Reading an antibody interface on an L,D-transpeptidase

The binder, an antibody Fv, covers a surface of strands, loops and helical segments on an L,D-transpeptidase from an unclassified Okeania. Every structure and every change in binding here comes from computation, not measurement.

The target sequence, possibly a single domain: MKHNIWTIGFLTGLILSLSNIDKAVTVRSESVDNLAQSQDIARSAKLTASQLKWLVSIDKKKIELGEKSKKSIDEFKVIVPTFIPPGFNVDDLEIIDNNSELSYRIVYRNSNNSCFYLIKTTNLKPRQPPDYGVKVWEVVEVDSPILGKVYLDYYQSGVISSQSCIRLRTSENIEFESPVWAQKCKVISMQEAVKIIESLQYLNP

The starting antibody: VH: EVQLVESGGGLVQPGGSLRLSCAASGFKVNSTESHWVRQAPGKGLEWVASIRLNRGKTYYADSVKGRFTISADTSKNTAYLQMNSLRAEDTAVYYCAREHFRYGNGLGYWGQGTLVTVSS VL: DIQMTQSPSSLSASVGDRVTITCRASQSIDFFLAWYQQKPGKAPKLLIYSAISLASGVPSRFSGSRSGTDFTLTISSLQPEDFATYYCQQFYSDPETFGQGTKVEIK

Co-folded model of the target and the binder:
């Protein structure tokens, strides 16, 4: 599906929603600051204008968040990395947006065929890779401004059996891995992975 | 929900041509891996063709290479299979299928199929 | 080309039985294998992806395993709705070939 629509349009939607000049000026000022910050974040994440527009279309949607013990209504907040290792670009962006699931995957790849992905999803069912045959060689603690204290595993996958991998050890609604599971690409370094996780930001703070 | 709907099947003479379509709804993608899988009457599944639009790569089974062309129009969320120089052994139900990006080694979405009959 | 040899081609079983279906790859394919269920007149349905992982909505009585180039689909306690034909498919390389199928019938 081609996506040709410019992102500037959403800025103008906030200008006239207020009933007085002081409120309109305040909303306009916050709206302009948020747009500039979001465009800076998108540029750092190496998103094209069309990729940004697709992600914005799902940002802040109201969702029923189903945790194991309870369900709540929340906003779906898009996150992206703002550190992209030199030579990497967005290789693929996929979005699922329907009545049963809201999800996206951003895949990054360089010319040496190293790759990694970030997924956020409302689908809370168990995900890959399973712990079948996994040998964890290293665990690194990382502070994420979005996720707090999290852990990266450097491991040998029982699923991609001859491949060293890095995974984010976190909840099932956010996934980060290298290499991209089911693609024949190479793992990034742990140092790169740490910087990527430390750089996670909301697309639209 | 996600739906894949095939169309364009029918009866055709040997040597003829048909164009199958697979229209998808219920998700938004700007890249796609689309697959065609066929099943002759009373037989098993046979992979026919795949496309990765982002990478511009197409793949074909030896039995159809040079005769079939897979393509996609992302603006219409539709994949196509152009079938030329049809033979009796091409008679089958043709399914379109797609991966879910969380089920990386598997076709999670399937259409209900469209019948192609090649007969004099 | 990678050949996927599926066995048995058919089997008869009773409700409650443990059923095992095997696919053998002609070369290493790591975990790049899926299992499908197909009922007459219907499209295939994904059961297992990445050789061992259960697809969404599939009952836990289904499981997949790998030993080298041998892959196994197991149904721990066969139910009436499990009488169908089962296929494996490899995703390691082009062409992404299917096994020839295993029909599970009522004994």
């Amino acid at each position: 599906m081609k996506h040709n629509i410019w992102t500037i349009g959403f800025l103008t939607g906030l200008i006239l929603s207020l009933s007085n000049i002081d409120k309109a000026v305040t909303v306009r000022s916050e709206s302009v600051d948020n747009l500039a910050q979001s465009q800076d974040i998108a540029r750092s994440a190496k998103l094209t204008a069309s990729q940004l527009k697709w992600l914005v279309s799902i940002d802040k949607k109201k969702i029923e968040l189903g945790e194991k013990s309870k369900k709540s209504i929340d906003e779906f907040k898009v996150i992206v990395p703002t550190f992209i290792p030199p030579g990497f670009n967005v290789d693929d962006l996929e979005i699922i947006d329907n009545n049963s699931e809201l999800s996206y995957r951003i895949v990054y790849r360089n010319s040496n065929n190293s790759c990694f992905y970030l997924i956020k999803t409302t689908n809370l069912k168990p995900r890959q890779p399973p712990d079948y045959g996994v040998k964890v060689w290293e665990v690194v603690e990382v502070d994420s401004p979005i996720l707090g204290k999290v852990y990266l595993d450097y491991y040998q996958s029982g699923v991609i059996s001859s491949q060293s991998c890095i995974r984010l050890r976190t909840s099932e609604n956010i996934e980060f891995e290298s290499p991209v599971w089911a693609q024949k690409c190479k793992v990034i370094s742990m140092q790169e992975a740490v910087k990527i996780i430390e750089s996670l930001q909301y697309l639209n703070p | 929900e996600v739906q894949l709907v095939e169309s364009g099947g029918g009866l055709v003479q040997p040597g003829g041509s048909l164009r199958l379509s697979c229209a998808a709804s219920g998700f938004k993608v700007n890249s796609t891996e689309s697959h065609w899988v066929r099943q002759a009457p009373g037989k098993g599944l046979e992979w026919v063709a795949s496309i990765r639009l982002n990478r511009g790569k197409t793949y074909y089974a030896d039995s159809v290479k040079g005769r079939f062309t897979i393509s996609a129009d992302t603006s219409k969320n539709t994949a196509y299979l152009q079938m030329n120089s049809l033979r009796a052994e091409d008679t089958a139900v043709y399914y379109c299928a797609r991966e879910h990006f969380r089920y990386g080694n598997g076709l999670g979405y399937w259409g209900q199929g469209t019948l192609v009959t090649v007969s004099s | 080309d990678i050949q996927m040899t599926q066995s048995p081609s058919s089997l008869s079983a009773s409700v409650g039985d443990r059923v095992t279906i095997t696919c053998r790859a002609s070369q290493s394919i790591d975990f790049f294998l899926a299992w499908y269920q197909q009922k007459p007149g219907k499209a295939p349905k994904l059961l297992i992806y990445s050789a061992i992982s259960l697809a969404s909505g599939v009952p836990s009585r289904f499981s997949g395993s790998r030993s080298g180039t041998d892959f196994t689909l197991t149904i721990s306690s066969l139910q009436p709705e499990d009488f169908a034909t089962y296929y494996c498919q490899q995703f390691y390389s082009d062409p992404e070939t299917f096994g020839q199928g295993t029909k599970v019938e009522i004994k």

Numbering is sequential along each chain. Antibody residues are marked heavy or light, and all others belong to the target. Each step modifies the running best, initially the starting antibody.

Q: Heavy Val29, in CDR-H1, only grazes Trp54. What happens with serine in its place?

A: Predicted binding is stronger, and this becomes the running best. Heavy Ser29 rests against Glu94, and heavy Ser31 now packs against Asp92. The smaller side chain probably lets the loop settle onto this strand.

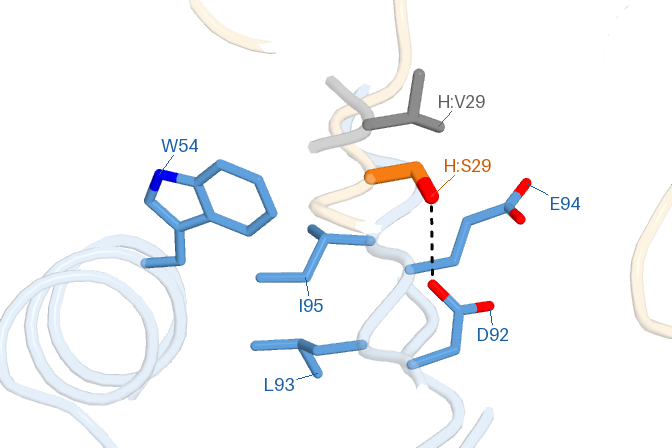
Serine in place of heavy Val29 near Trp54 and Glu94, with the old side chain gray, the new one orange and target residues blue. These views use one predicted model apiece and draw its polar contacts as dashes; the text counts only contacts that most of the models share.

Q: Light Ser50 packs against Trp181 and hydrogen-bonds to it, while light Ile52 and Ser93 skim Val159 and Lys184, respectively. What about asparagine in place of light Ser50, valine in place of light Ile52 and glutamine in place of light Ser93?

A: Predicted binding is about the same, so none is kept. The asparagine loses Trp181, the valine meets Tyr132 and the glutamine remains marginal. Loss and gain may cancel.

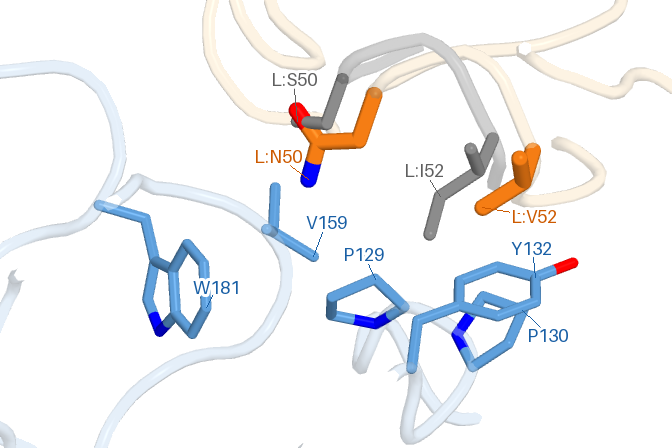
Asparagine at light 50 and valine at light 52, with Tyr132, Val159 and Trp181.

Q: Heavy Tyr103, in CDR-H3, brushes Lys125. How does leucine in its place fare?

A: Expected affinity hardly moves, and the tyrosine stays. Leucine finds no lasting partner, although light Tyr49 gains a hydrogen bond to the Gln128 backbone. The ring seems to contribute little.

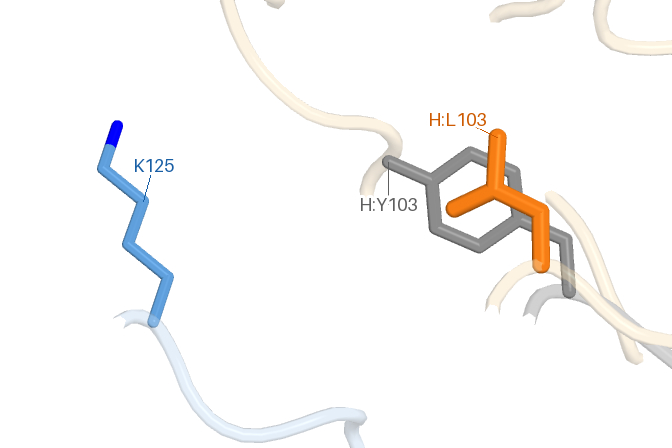
Leucine in place of heavy Tyr103, with Lys125.

Q: Heavy Arg55 lies near the similarly charged Arg109, heavy Asn105 contacts Ala182, and light Phe31 leans on Val159. What follows from lysine in place of heavy Arg55, aspartate in place of heavy Asn105 and isoleucine in place of light Phe31?

A: The set is expected to reduce affinity and is dropped. The lysine only grazes Asp91, and the aspartate skims Trp181 and Ala182. The isoleucine packs against Ile160 and Trp181, while light Asp30 loses its hydrogen bond to Ser161. Looser contacts may be responsible, but no single mutation can be blamed.

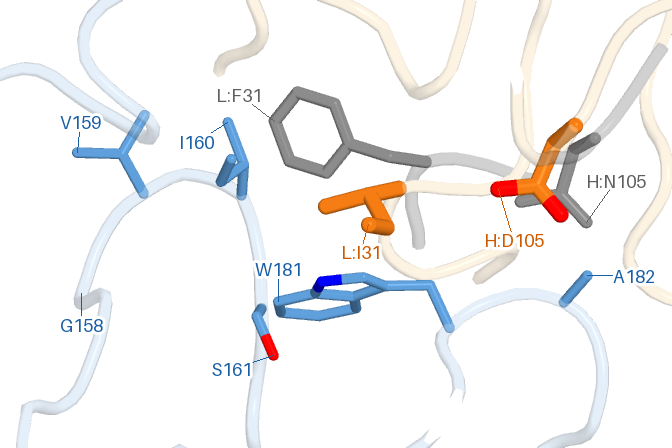
Isoleucine at light 31 and aspartate at heavy 105, with Val159, Ile160, Trp181 and Ala182.

Q: Heavy Phe27 lies against Glu94 and Ile96, heavy Tyr109 brushes Ile96, and light Asp30 hydrogen-bonds to Ser161. What about valine in place of heavy Phe27, arginine in place of heavy Tyr109 and valine in place of light Asp30?

A: Predicted binding holds level, and the running best stands. Heavy Val27 keeps both partners and heavy Arg109 forms a salt bridge with Glu94, but light Val30 cannot make the side-chain hydrogen bond. Packing shifts elsewhere too, so the new bridge may simply offset losses.

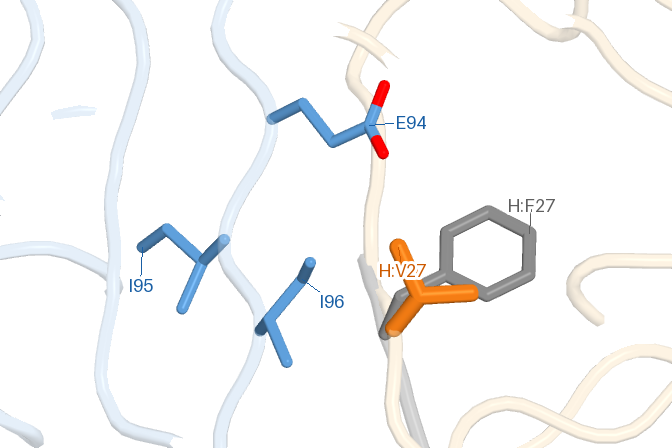
Valine in place of heavy Phe27, with Glu94, Ile95 and Ile96.

Q: Heavy Ser29 contacts Glu94, and light Phe31 contacts Val159. What comes of alanine in place of the serine and valine in place of the phenylalanine?

A: No clear change in affinity is expected, and neither is adopted. Alanine still meets Glu94, suggesting that small size matters more there than a hydroxyl. Valine touches Val159 and Ile160, while light Asp30 loses its bond to Ser161.

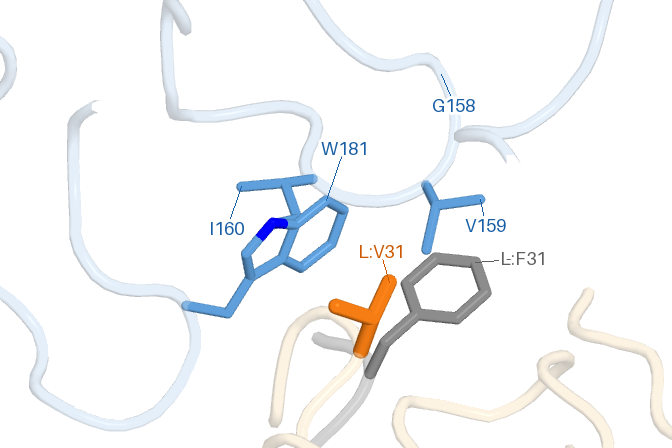
Valine in place of light Phe31, with Val159, Ile160 and Trp181.

Q: Heavy Gly104 skims Trp181 and Ala182, light Phe32 packs against Ala182 and Lys184, and light Phe91 grazes Lys184. What happens with aspartate in place of heavy Gly104, tyrosine in place of light Phe32 and glutamine in place of light Phe91?

A: Together they are expected to enhance affinity, and all join the running best. The tyrosine lies against Trp181 and Lys184, hydrogen-bonding to the Trp181 backbone. The glutamine's backbone bonds to Lys184, while the aspartate only brushes Ala182. Better polar pairing around this helix may help, though the credit cannot be divided.

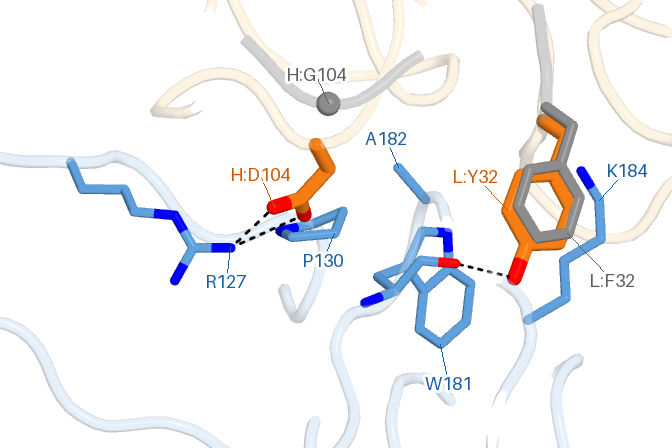
Tyrosine at light 32 and aspartate at heavy 104, with Trp181, Ala182 and Lys184.

Q: Light Leu54, in CDR-L2, has no stable contact with the target. What does valine in its place do?

A: Predicted binding is essentially unchanged, so leucine remains. Valine makes no lasting contact either, as suits a position outside the interface.

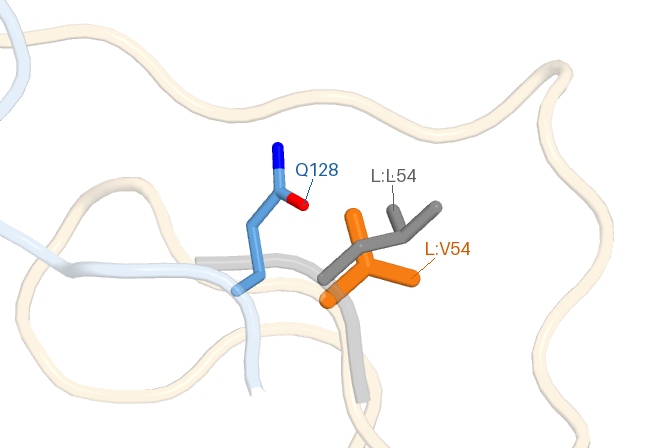
Valine in place of light Leu54, with Gln128.

Q: Heavy Phe27 touches Glu94 and Ile96, while light Tyr32 bonds to Trp181 and packs against it and Lys184. How do serine in place of heavy Phe27 and phenylalanine in place of light Tyr32 fare?

A: Expected affinity is similar, and the pair is set aside. Serine still reaches Ile96, and phenylalanine shifts to Ala182. Heavy Ser31 gains a backbone bond to Asp92, while bonds to Asn123 and Lys184 disappear. Neither the heavy 27 ring nor the light 32 hydroxyl looks essential.

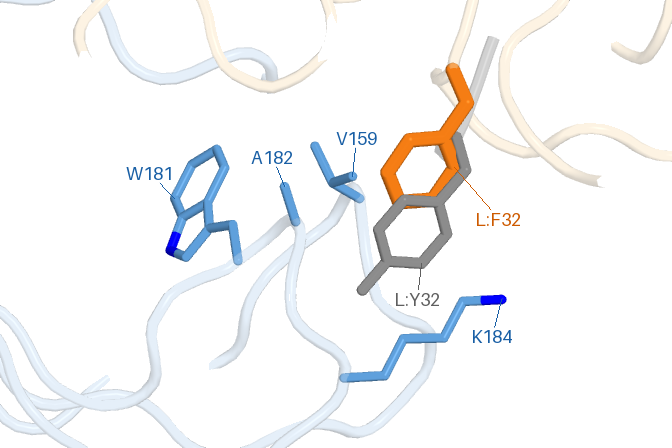
Phenylalanine in place of light Tyr32, with Trp181, Ala182 and Lys184.

Q: Heavy Ser29 meets Glu94, and light Tyr32 meets Trp181 and Lys184. Heavy Phe101 nestles among Glu94, Ile96, Ser103, Tyr104, Arg105 and Ile119. What about isoleucine in place of heavy Ser29, glycine in place of heavy Phe101 and tryptophan in place of light Tyr32?

A: Predicted binding is far weaker, and the variant is discarded. It has no reliable modelled placement, so new contacts cannot be described. Removing a ring that spans several strands is a plausible cause, but the other mutations may contribute.

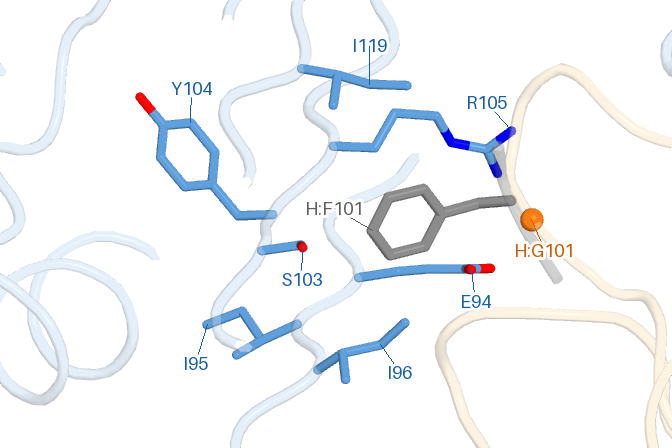
Glycine in place of heavy Phe101, overlaid on the earlier design's pose, with Ile96, Tyr104, Arg105 and Ile119.

Q: Heavy Lys28 rests on Trp54 and pairs backbones with Ile95. Heavy Asp104 grazes Ala182, and light Tyr49 grazes Gln128. What follows from tryptophan in place of heavy Lys28, arginine in place of heavy Asp104 and phenylalanine in place of light Tyr49?

A: This combination is expected to reduce affinity sharply and is not kept. Tryptophan preserves the lysine's contacts, phenylalanine loses Gln128, and arginine reaches Pro129 and Trp181 and forms a salt bridge with Glu177. However, light Tyr32 stops packing against Trp181 and Lys184, and heavy Ser31 loses its bond to Asp92. The long arginine may crowd the tyrosine out, though its effect is not isolated.

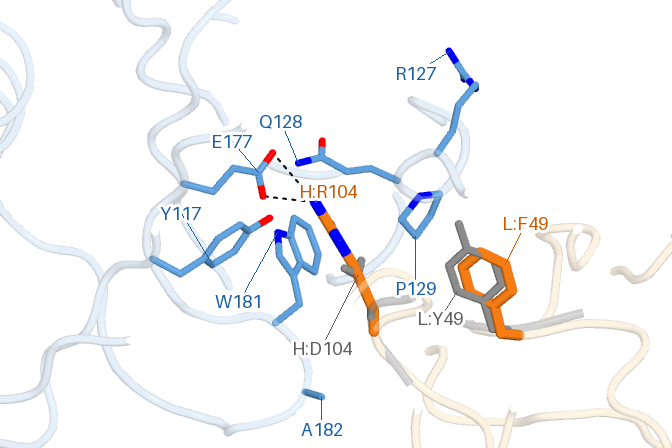
Arginine at heavy 104 and phenylalanine at light 49, with Gln128, Pro129, Glu177 and Trp181.

Q: Heavy Asn30 touches Trp54 and pairs backbones with Leu93, while heavy Thr32 has no steady partner. What comes of aspartate in place of heavy Asn30 and glycine in place of heavy Thr32?

A: Predicted binding is stronger, and both enter the running best. Aspartate keeps the old contacts, packs against Asp92 and Leu93, and adds hydrogen bonds to Gln51 and the Leu93 backbone. Glycine touches nothing but may help the loop bend. These gains apparently outweigh losses elsewhere, including the bonds from heavy Ser31 to Asp92 and light Tyr32 to Trp181.

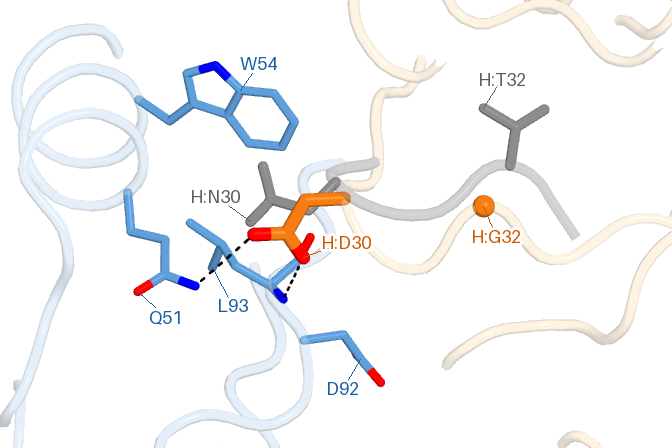
Aspartate at heavy 30 and glycine at heavy 32, with Gln51, Trp54, Asp92 and Leu93.

Q: Heavy Arg55 forms a salt bridge with Asp91 and bonds to Gln183, close to Arg109. Light Asp30 touches Ser161, and light Tyr32 touches Trp181 and Lys184. What about histidine in place of heavy Arg55, glutamine in place of light Asp30 and tryptophan in place of light Tyr32?

A: Expected affinity stays about level, so the running best is retained. Histidine hydrogen-bonds to Asp91, perhaps trading the salt bridge for less repulsion from Arg109. Glutamine makes only glancing contact, and tryptophan spreads onto Ile160 and Ala182 as well. Its tolerance here points to the heavy mutations as the trouble in the earlier variant containing it.

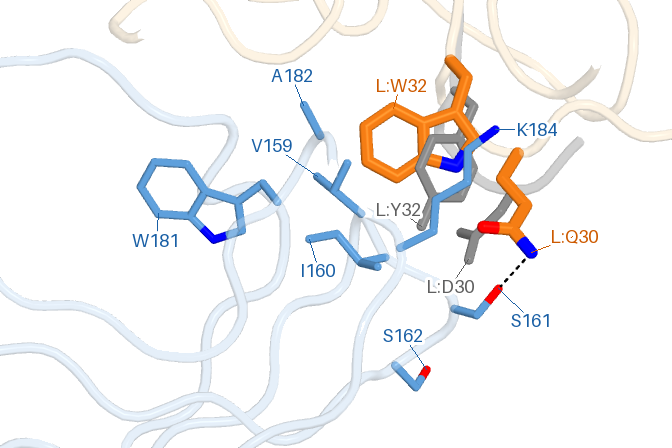
Tryptophan at light 32 and glutamine at light 30, with Ile160, Ser161, Trp181 and Lys184.

Q: Light Ile52 now packs against Tyr132. What happens with threonine in its place?

A: Predicted binding barely differs, and isoleucine stays. Threonine only skims Pro130, while light Tyr32 regains its bond to Trp181. The Tyr132 contact appears dispensable.

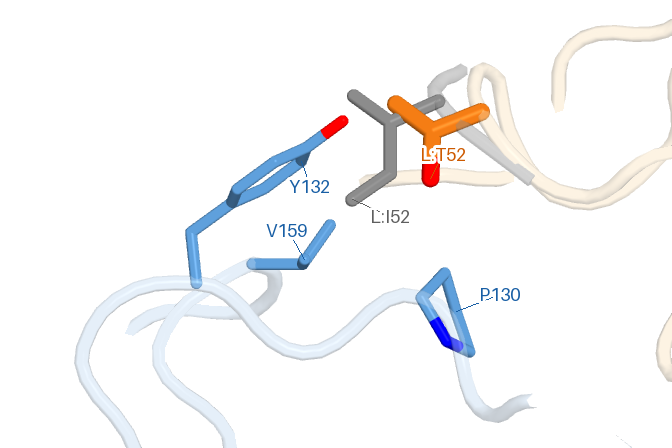
Threonine in place of light Ile52, with Pro130, Tyr132 and Val159.

Q: Heavy Tyr103 has no lasting contact, and light Ile52 leans on Tyr132. How does glutamine in place of heavy Tyr103 fare alongside threonine in place of light Ile52?

A: No real shift in affinity is expected, and neither is carried forward. Glutamine finds no partner, and threonine again grazes Pro130. Both positions seem peripheral.

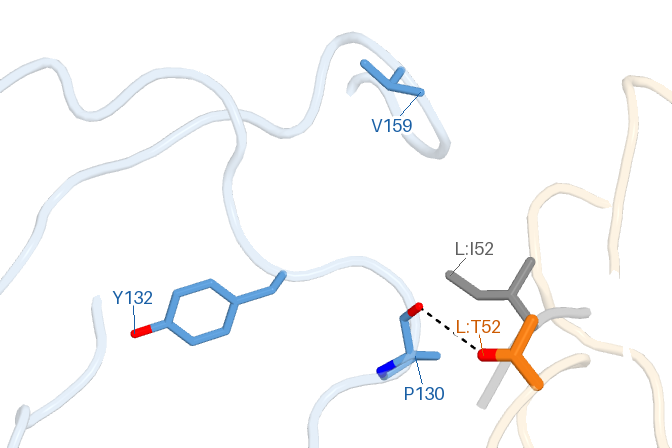
Threonine in place of light Ile52 in the paired variant, with Pro130 and Tyr132.

Q: Heavy Ser29 sits against Glu94. What does leucine in its place do?

A: Predicted binding is much weaker, so serine stays. Leucine has no steady contact, and heavy Asp30 loses its bond to Gln51 and its packing against Asp92, although heavy Ser31 gains hydrogen bonds. Bulk probably displaces the loop, consistent with serine outperforming valine, alanine being tolerated and the isoleucine variant faring badly.

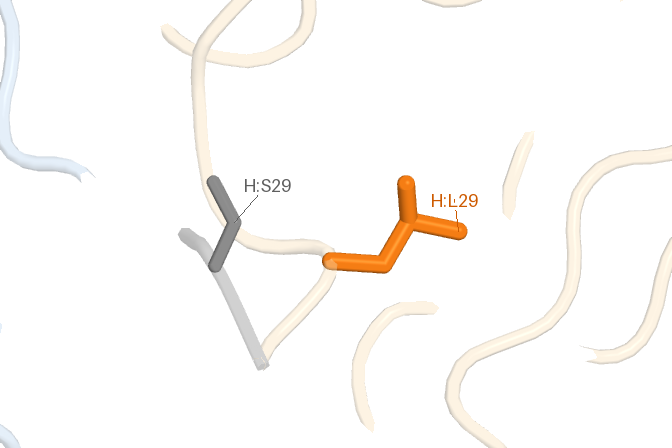
Leucine in place of heavy Ser29, with the old binder overlaid on the new pose and no target residue near enough to draw.

The best design overall carries heavy Ser29, Asp30, Gly32 and Asp104 with light Tyr32 and Gln91. Its predicted binding is far stronger than the starting antibody's, and its interface is modelled with confidence.

Its sequence: VH: EVQLVESGGGLVQPGGSLRLSCAASGFKSDSGESHWVRQAPGKGLEWVASIRLNRGKTYYADSVKGRFTISADTSKNTAYLQMNSLRAEDTAVYYCAREHFRYDNGLGYWGQGTLVTVSS VL: DIQMTQSPSSLSASVGDRVTITCRASQSIDFYLAWYQQKPGKAPKLLIYSAISLASGVPSRFSGSRSGTDFTLTISSLQPEDFATYYCQQQYSDPETFGQGTKVEIK

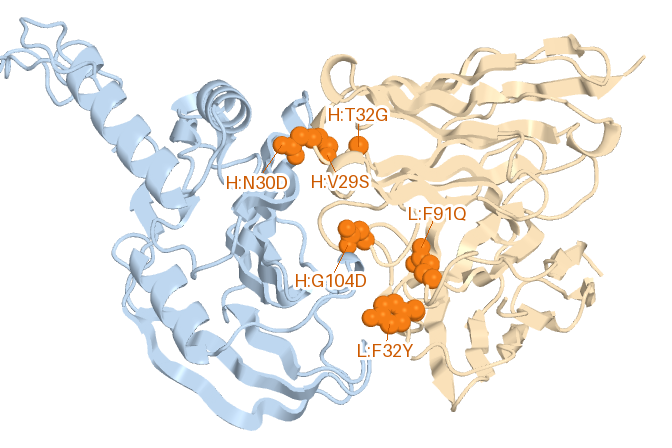
The whole final complex, with the target pale blue, the binder pale orange and side chains that differ from the start as orange spheres.

Along the strand from Asp91 to Ile96, the predictions favor a close-fitting CDR-H1. Heavy Lys28 and Asp30 pair backbones with Ile95 and Leu93, heavy 29 needs a small side chain, and aspartate at heavy 30 reaches Gln51, with glycine at heavy 32 as its companion. Heavy Phe101 supplies an aromatic anchor among Ile96, Tyr104, Arg105 and Ile119.

Around this core, the favored design matches charges: heavy Arg55 with Asp91, heavy Arg98 with Glu94, heavy Arg102 with Glu175 and heavy Asp104 with Arg105. Trp181 and Lys184 suit an aromatic side chain at light 32, with backbone bonds to Lys184 from light 91 and 92. Heavy 27 and 103 and light 52 and 54 look permissive.

The predictions argue most directly against bulk at heavy 29. On evidence from combined mutations only, they also discourage removing the heavy 101 ring or placing arginine at heavy 104.